# Minibinder design against a reverse transcriptase zinc-binding domain-containing protein

The target is the reverse transcriptase zinc-binding domain-containing protein of Mytilus coruscus.

Target sequence: MSHNNSIREIAWRQHTAGRPNSFFKKINDILDMYQLPSFNEIMNQHYNKLDWKNIVRTAISSHWTVKLKADCEEKSTLKLLSKRNLNIGQTHNVWDTISSPVKDVRKAATKVRMLTGTYMLQTLKVKFIQAEIDPTCPICKLEAEDLQHLLTSCPAYRHIRKSHFQQIKEYVVSKIGNSVWTINFNNKMAITELLIDCQSLVERNILPNDKMILRTIEMKSRDYCHLIHMKRMNITNV

Starting binder sequence: SSDERKAREFLGSPEFKRDFREFKRDGGDASSSVFERFIVKILLDFDGEELIEIFSLLEEEFSSYVSSSS

Co-folded model of the target and the binder:
Amino acid sequence: MSHNNSIREIAWRQHTAGRPNSFFKKINDILDMYQLPSFNEIMNQHYNKLDWKNIVRTAISSHWTVKLKADCEEKSTLKLLSKRNLNIGQTHNVWDTISSPVKDVRKAATKVRMLTGTYMLQTLKVKFIQAEIDPTCPICKLEAEDLQHLLTSCPAYRHIRKSHFQQIKEYVVSKIGNSVWTINFNNKMAITELLIDCQSLVERNILPNDKMILRTIEMKSRDYCHLIHMKRMNITNV
Amino acid sequence: SSDERKAREFLGSPEFKRDFREFKRDGGDASSSVFERFIVKILLDFDGEELIEIFSLLEEEFSSYVSSSS
Repeated sequence: MSHNNSIREIAWRQHTAGRPNSFFKKINDILDMYQLPSFNEIMNQHYNKLDWKNIVRTAISSHWTVKLKADCEEKSTLKLLSKRNLNIGQTHNVWDTISSPVKDVRKAATKVRMLTGTYMLQTLKVKFIQAEIDPTCPICKLEAEDLQHLLTSCPAYRHIRKSHFQQIKEYVVSKIGNSVWTINFNNKMAITELLIDCQSLVERNILPNDKMILRTIEMKSRDYCHLIHMKRMNITNV
Repeated sequence: SSDERKAREFLGSPEFKRDFREFKRDGGDASSSVFERFIVKILLDFDGEELIEIFSLLEEEFSSYVSSSS
């Protein structure tokens, strides 16, 4: 009780002192950005543990839905995004498959960056930095590091493709048949679309409009993209 | 208190130390996505009483780091 009063006094003094970089100011800025209660409100009110967890999860999901939608509207070159799946709280399977709060949010955020074209690859650095940056993949040095190279071609991730992409392929073939697979997935762009946003393939009648099939593909592709990301971070010492 | 003890156990955990090291490597920028993800992780894992203790202890650690790194 007296310790909590000391904490409240410190937070109040930092707020009233008008220090823009104070720790509690930064915490309150983040809370406000997510439309969560301020630190003062947290100190002064009881929140049931379960209610608090739901409040935080809802606020985070809502914030990122709005932000993703705005980012997609600003970036006219987002070719792999299905517009009908932008609402995180409604329809996009990458968010529907989250089972662990923190780990799944990180995996989903990585896949969302790949989906929206904001995952920092060498070809993206060339576009944004305009310095004389070599777009070539720094790991394999064989071709430009774009998303298609990352997910379908780079030899650094061969083991992950043999285990996890092969499982995705076998699943899809079991649902659409080998002939349909061969006709529609004979190029790396189509495979990239399958891995990033399989809903777009339903719209083109390549995949059946079946909720469980799409969820299964999304869950497997999220895990695949996560493993690729983790391997890339490990190789680049980040 | 039990909330204070739980907060000190968290700040001593290998998971916190790893995440705080990543935050320091990113330059300690409170406006960065690393700092935001760090705080969101804490918001998701702890209730309001625990957060009071954790953010108090983090404030002490953050102020010490910022002062020394000038």

All structures and binding outcomes here are computed, not measured.

Variant 1. A30I enlarges a binder loop alanine that rests on target K26. After this swap, the binder likely binds tighter than the starting design. The isoleucine meets target N21 and binder F35 picks up K26, while binder I52 loses target I7 and F39. The larger side chain may improve packing around the loop. This variant becomes the reference, the best design so far and the base for further swaps.

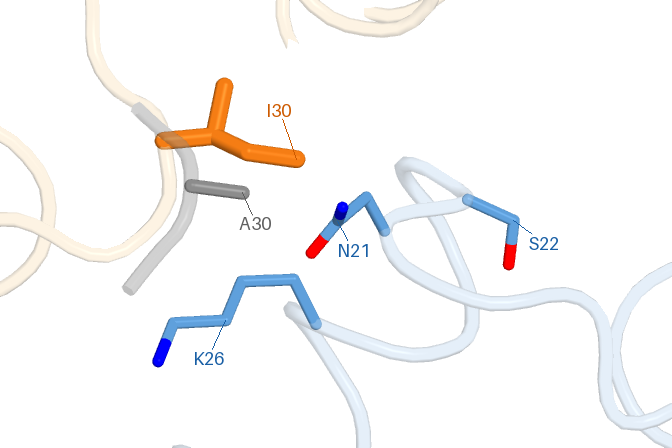
A30I, with the old side chain in gray, the new one in orange, and target N21, S22 and K26 in blue. Throughout, dashed lines are the polar contacts of just the one model drawn; the discussion ignores those that don't recur across predictions.

Variant 2. F55Y adds a hydroxyl to a ring in binder helix 4 that lies against target F23, I27 and F39. The thing to know about F55Y is that it greatly weakens the predicted interaction. No reliable bound structure emerges, but burying a polar group among these hydrophobic residues is probably costly. The reference keeps F55.

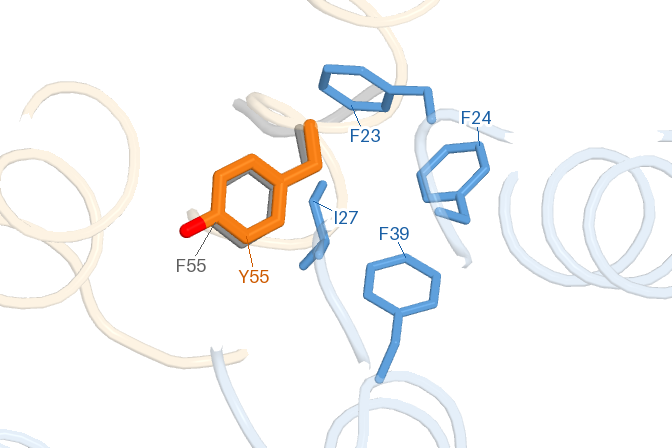
F55Y with target F23, F24, I27 and F39.

Variant 3. D45M replaces an aspartate in binder helix 3 that makes a backbone hydrogen bond to target K53. Under D45M, predicted binding is essentially unaffected. Methionine only grazes K53, so its hydrophobic side chain seems to find little to bury. The swap is not kept.

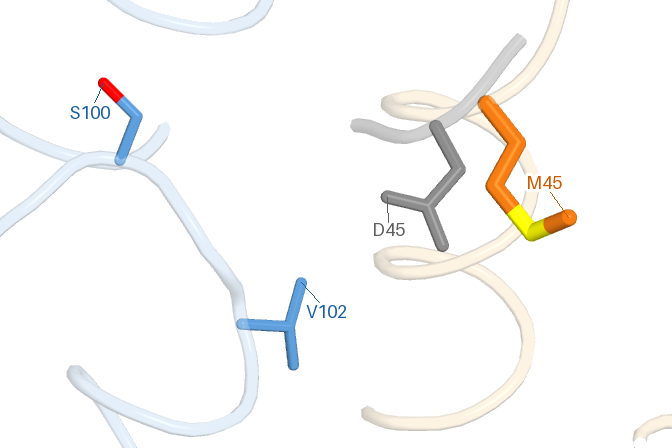
D45M with target S100 and V102.

Variant 4. D47Q/L51E alters a binder loop aspartate salt-bridged to target K49 and a helix 4 leucine resting on target W52. Scoring the pair suggests far poorer binding. The binder can no longer be placed with confidence. Putting a charge against the tryptophan is a plausible cause, but removing the salt bridge could also contribute. Both swaps are dropped.

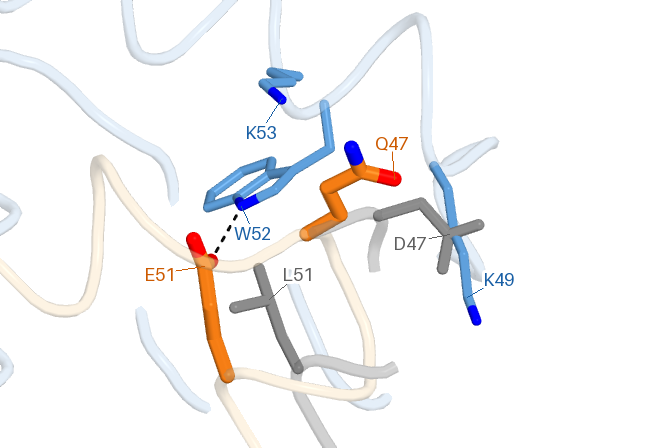
D47Q/L51E with target K49, W52 and K53.

Variant 5. G48A adds a methyl group in binder helix 4, where glycine only brushes target I42 and W52. With G48A, the binder is predicted to hold the target more firmly. Alanine nestles against target Y47 and W52, probably filling a small gap, and may also steady the helix. This becomes the reference.

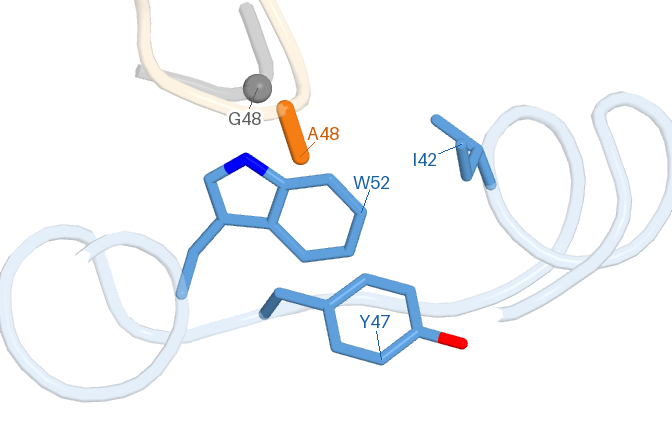
G48A with target I42, Y47 and W52.

Variant 6. E22R/E59D changes two binder glutamates. E22, in helix 2, skims target M233, while E59, in helix 4, hydrogen-bonds to target N21 and leans on F23 and F24. After both swaps, the binder likely binds as before. R22 finds no steady partner, and D59 keeps the phenylalanines but bonds to target Q14 instead. Other contacts shift too, including a new one between binder V66 and target N21, so gains and losses may cancel. The reference stands.

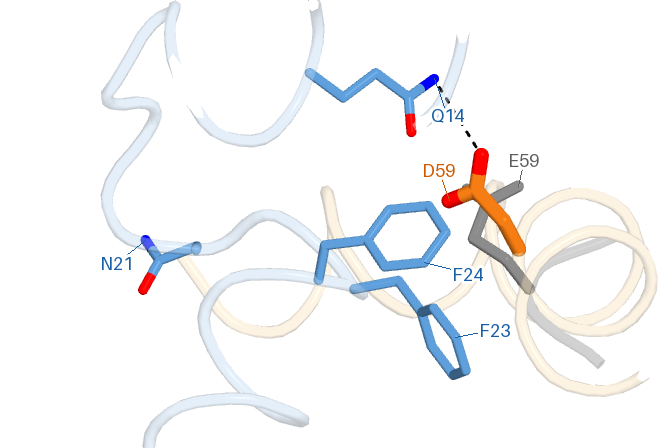
E59D with target Q14, N21, F23 and F24.

Variant 7. I52V trims a binder helix 4 residue that contacts target I42 and M43. The thing to know about I52V is that it leaves the predicted interaction about the same. Valine retains both neighbors and adds target F39, suggesting that either branched hydrophobic residue fits. The reference keeps I52.

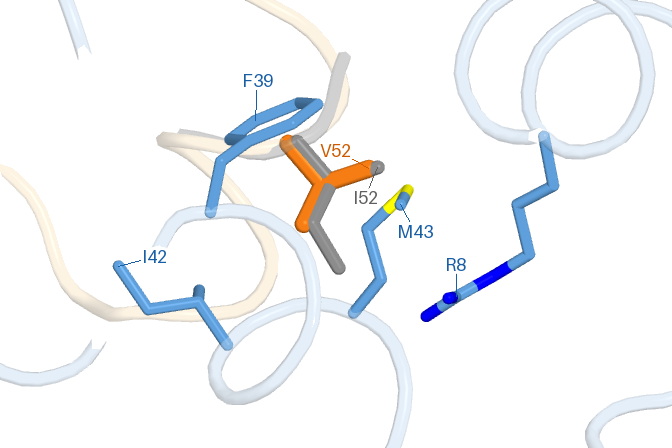
I52V with target F39, I42 and M43.

Variant 8. R37E/V40T changes binder helix 3, where R37 sits near the similarly charged target R113 and V40 presses against target Y34 and I60. Under these swaps, predicted binding is better. E37 forms a salt bridge with R113 and touches target A109. T40 keeps the valine's contacts and hydrogen-bonds to Y34, which loses its bond to binder E36 but gains contact with binder L43. Relieved repulsion and the new hydroxyl could each help, though neither is tested alone. Both enter the reference.

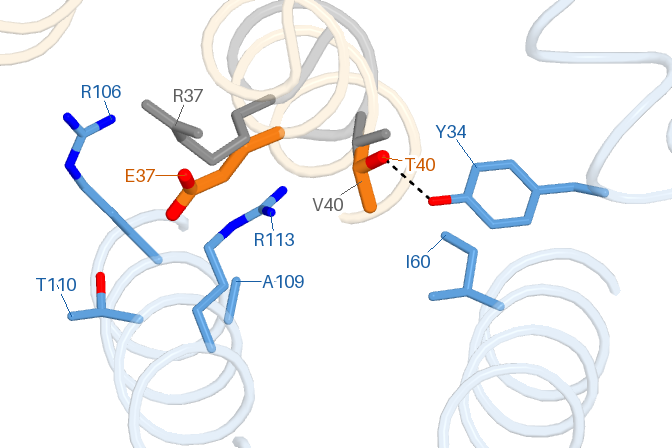
R37E/V40T with target Y34, I60, A109 and R113.

Variant 9. T40F puts an aromatic ring in place of that binder threonine, which bonds to target Y34 and contacts I60. Scoring T40F suggests much poorer binding. Phenylalanine touches target I60 and A109 but loses Y34, and the binder shifts, with its R25 leaving target N237. The ring is probably too bulky for the site and cannot replace the hydrogen bond. T40 stays.

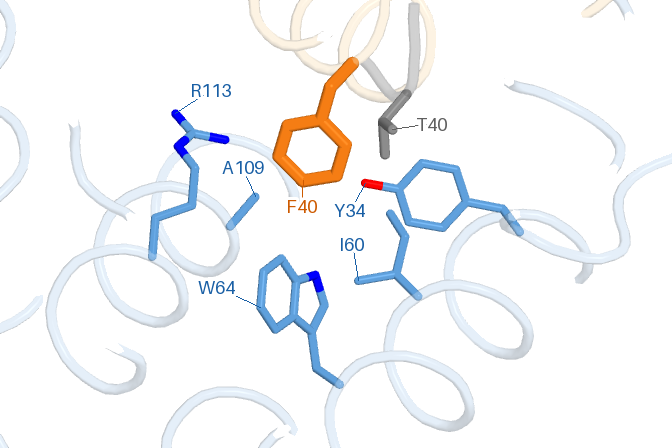
T40F with target Y34, I60, W64 and A109.

Variant 10. E53Y replaces a binder helix 4 glutamate that has no stable target contact in the reference. With E53Y, the binder is expected to hold the target about as firmly. Tyrosine reaches target I7, a contact perhaps too peripheral to matter. The swap is not carried forward.

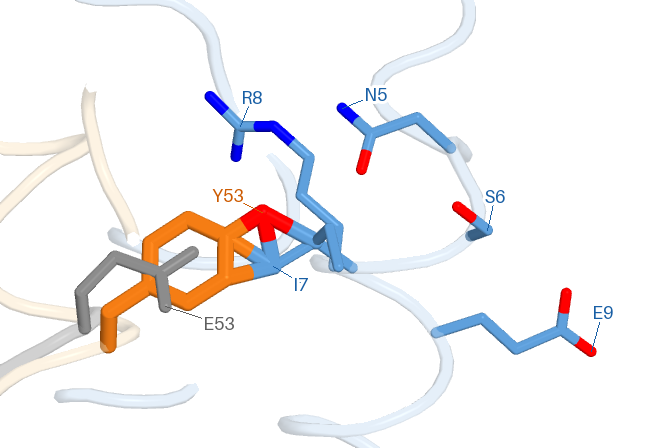
E53Y with target S6, I7 and R8.

Variant 11. L58N puts a polar amide in binder helix 4, where leucine lies against target F23. After L58N, the binder likely binds far more loosely. Asparagine leaves F23 and barely reaches target Q14. Binder I39 also loses target I27, and binder E59 loses target F24, so the leucine appears to support packing across this hydrophobic patch. The reference keeps L58.

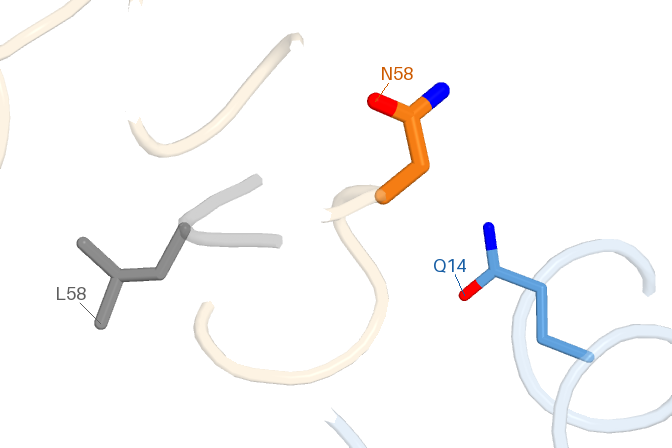
L58N with target Q14, the old binder overlaid on the new pose.

Variant 12. S33E/D47S changes a binder helix 3 serine that grazes target R113 and the loop aspartate paired with target K49. The thing to know about this pair is that it leaves the modelled interaction largely alone. E33 also only grazes R113, which loses its salt bridge to binder E37. S47 touches K49 without a salt bridge, and binder F46 gains a backbone hydrogen bond to target W52. Both bridges seem dispensable or compensated here, making L51E the likelier culprit in variant 4. Neither swap is kept.

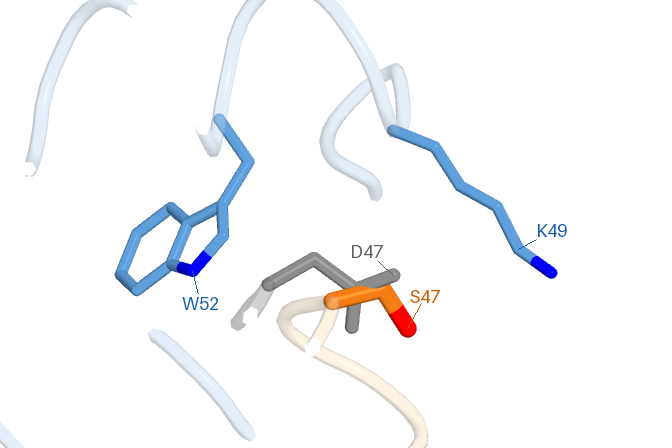
D47S with target K49 and W52.

Variant 13. E22D/S31N shortens binder E22, which now has a salt bridge to target R106 and a hydrogen bond to H229, and replaces a loop serine that skims target K26. Under these swaps, computed binding is about the same. D22 loses both bonds and just brushes target N237, while N31 still skims K26. The lost bonds may be worth little, or be offset by a backbone hydrogen bond gained between binder D45 and target K53. The reference stands.

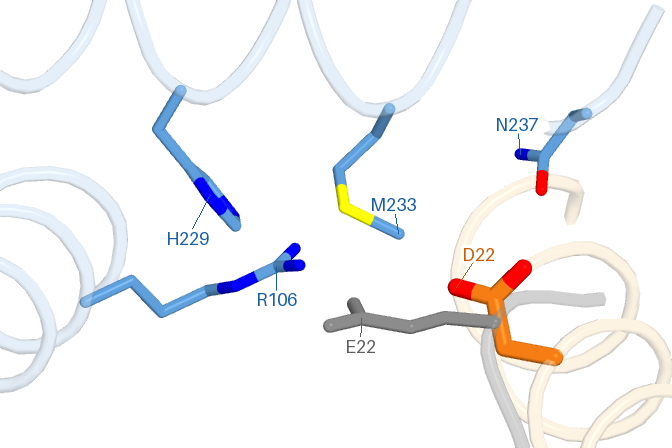
E22D with target R106, H229, M233 and N237.

Variant 14. F55L removes the binder helix 4 ring that now rests on target I27 and F39. Scoring F55L suggests roughly unchanged binding. Leucine keeps both contacts, and binder F35 gains I27. Read alongside F55Y, this implies that the site needs a nonpolar side chain, though not necessarily a ring. F55 stays.

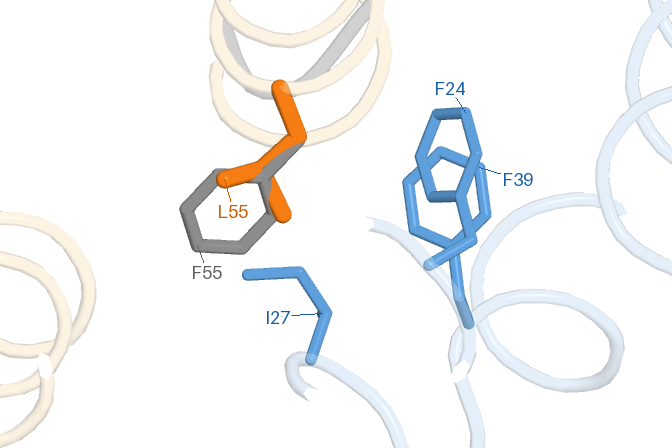
F55L with target F24, I27 and F39.

Variant 15. E59D, on its own, shortens a binder glutamate that now pairs with target R13, hydrogen-bonds to N21 and lies along F23 and F24. With E59D, the binder is predicted to hold the target about as firmly. Aspartate retains only the phenylalanine contacts, so the polar bonds probably add little, consistent with variant 6. The reference keeps E59.

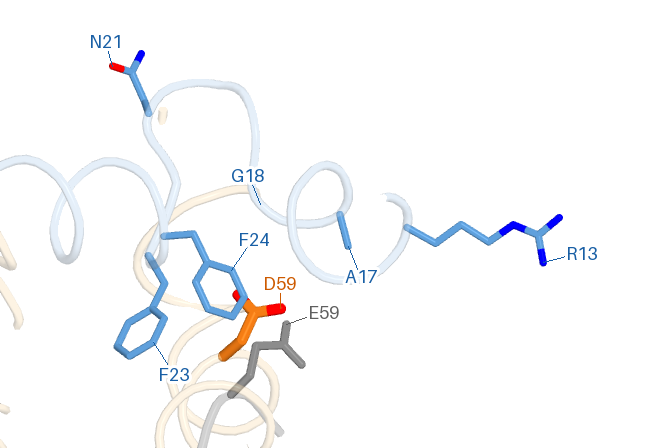
E59D with target R13, N21, F23 and F24.

Variant 16. E22A removes the binder helix 2 carboxylate that engages target R106 and H229. After E22A, the binder likely binds as before. Alanine has no lasting target contact, and binder R25 loses target N237. With arginine and aspartate also tolerated in paired swaps, this position seems to contribute little, perhaps because water competes for its bonds. The swap is not kept.

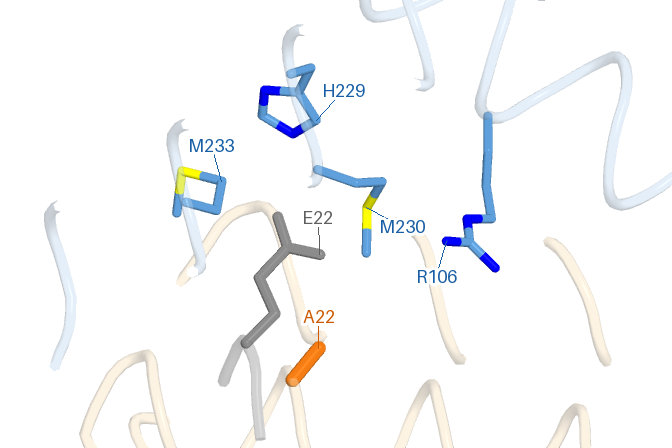
E22A with target R106, H229, M230 and M233.

The best design overall is variant 8, which carries A30I/R37E/V40T/G48A. Its interface is confidently modelled, and its predicted binding is far better than the starting design's.

Final binder sequence: SSDERKAREFLGSPEFKRDFREFKRDGGDISSSVFEEFITKILLDFDAEELIEIFSLLEEEFSSYVSSSS

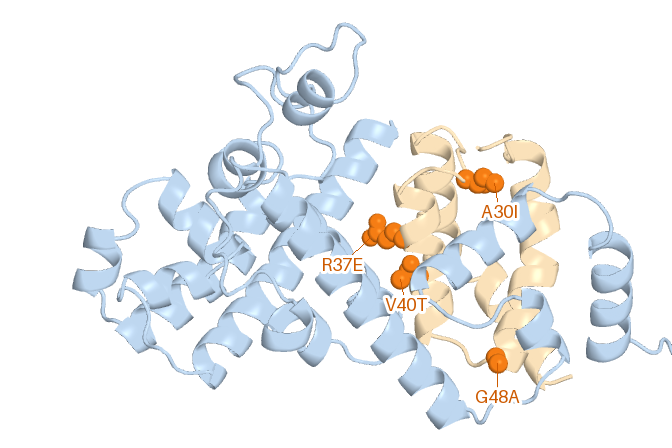
The final complex, with the target in pale blue, the binder in pale orange and the side chains that differ from the start as orange spheres.

The predictions favor a binder whose helices 3 and 4 cover the target's hydrophobic surface. Binder F35, I39, F55, L58 and F62 meet the patch formed by target F23, I27, I30 and F39, while binder A48 and L51 cover target W52. The preferred side chains are isoleucine over alanine at binder position 30, alanine over glycine at 48, and leucine at 58 and probably 51. Position 52 accepts isoleucine or valine, and 55 phenylalanine or leucine. Glutamate at 37, facing target R113, and a compact threonine at 40, bonding to target Y34, are favored as a pair.

The polar binder positions 22, 45, 53 and 59 tolerate the swaps tried, with no predicted gain. The changes to avoid are a bulky ring at 40, polar groups at 55 or 58 and, most likely, a charge at 51.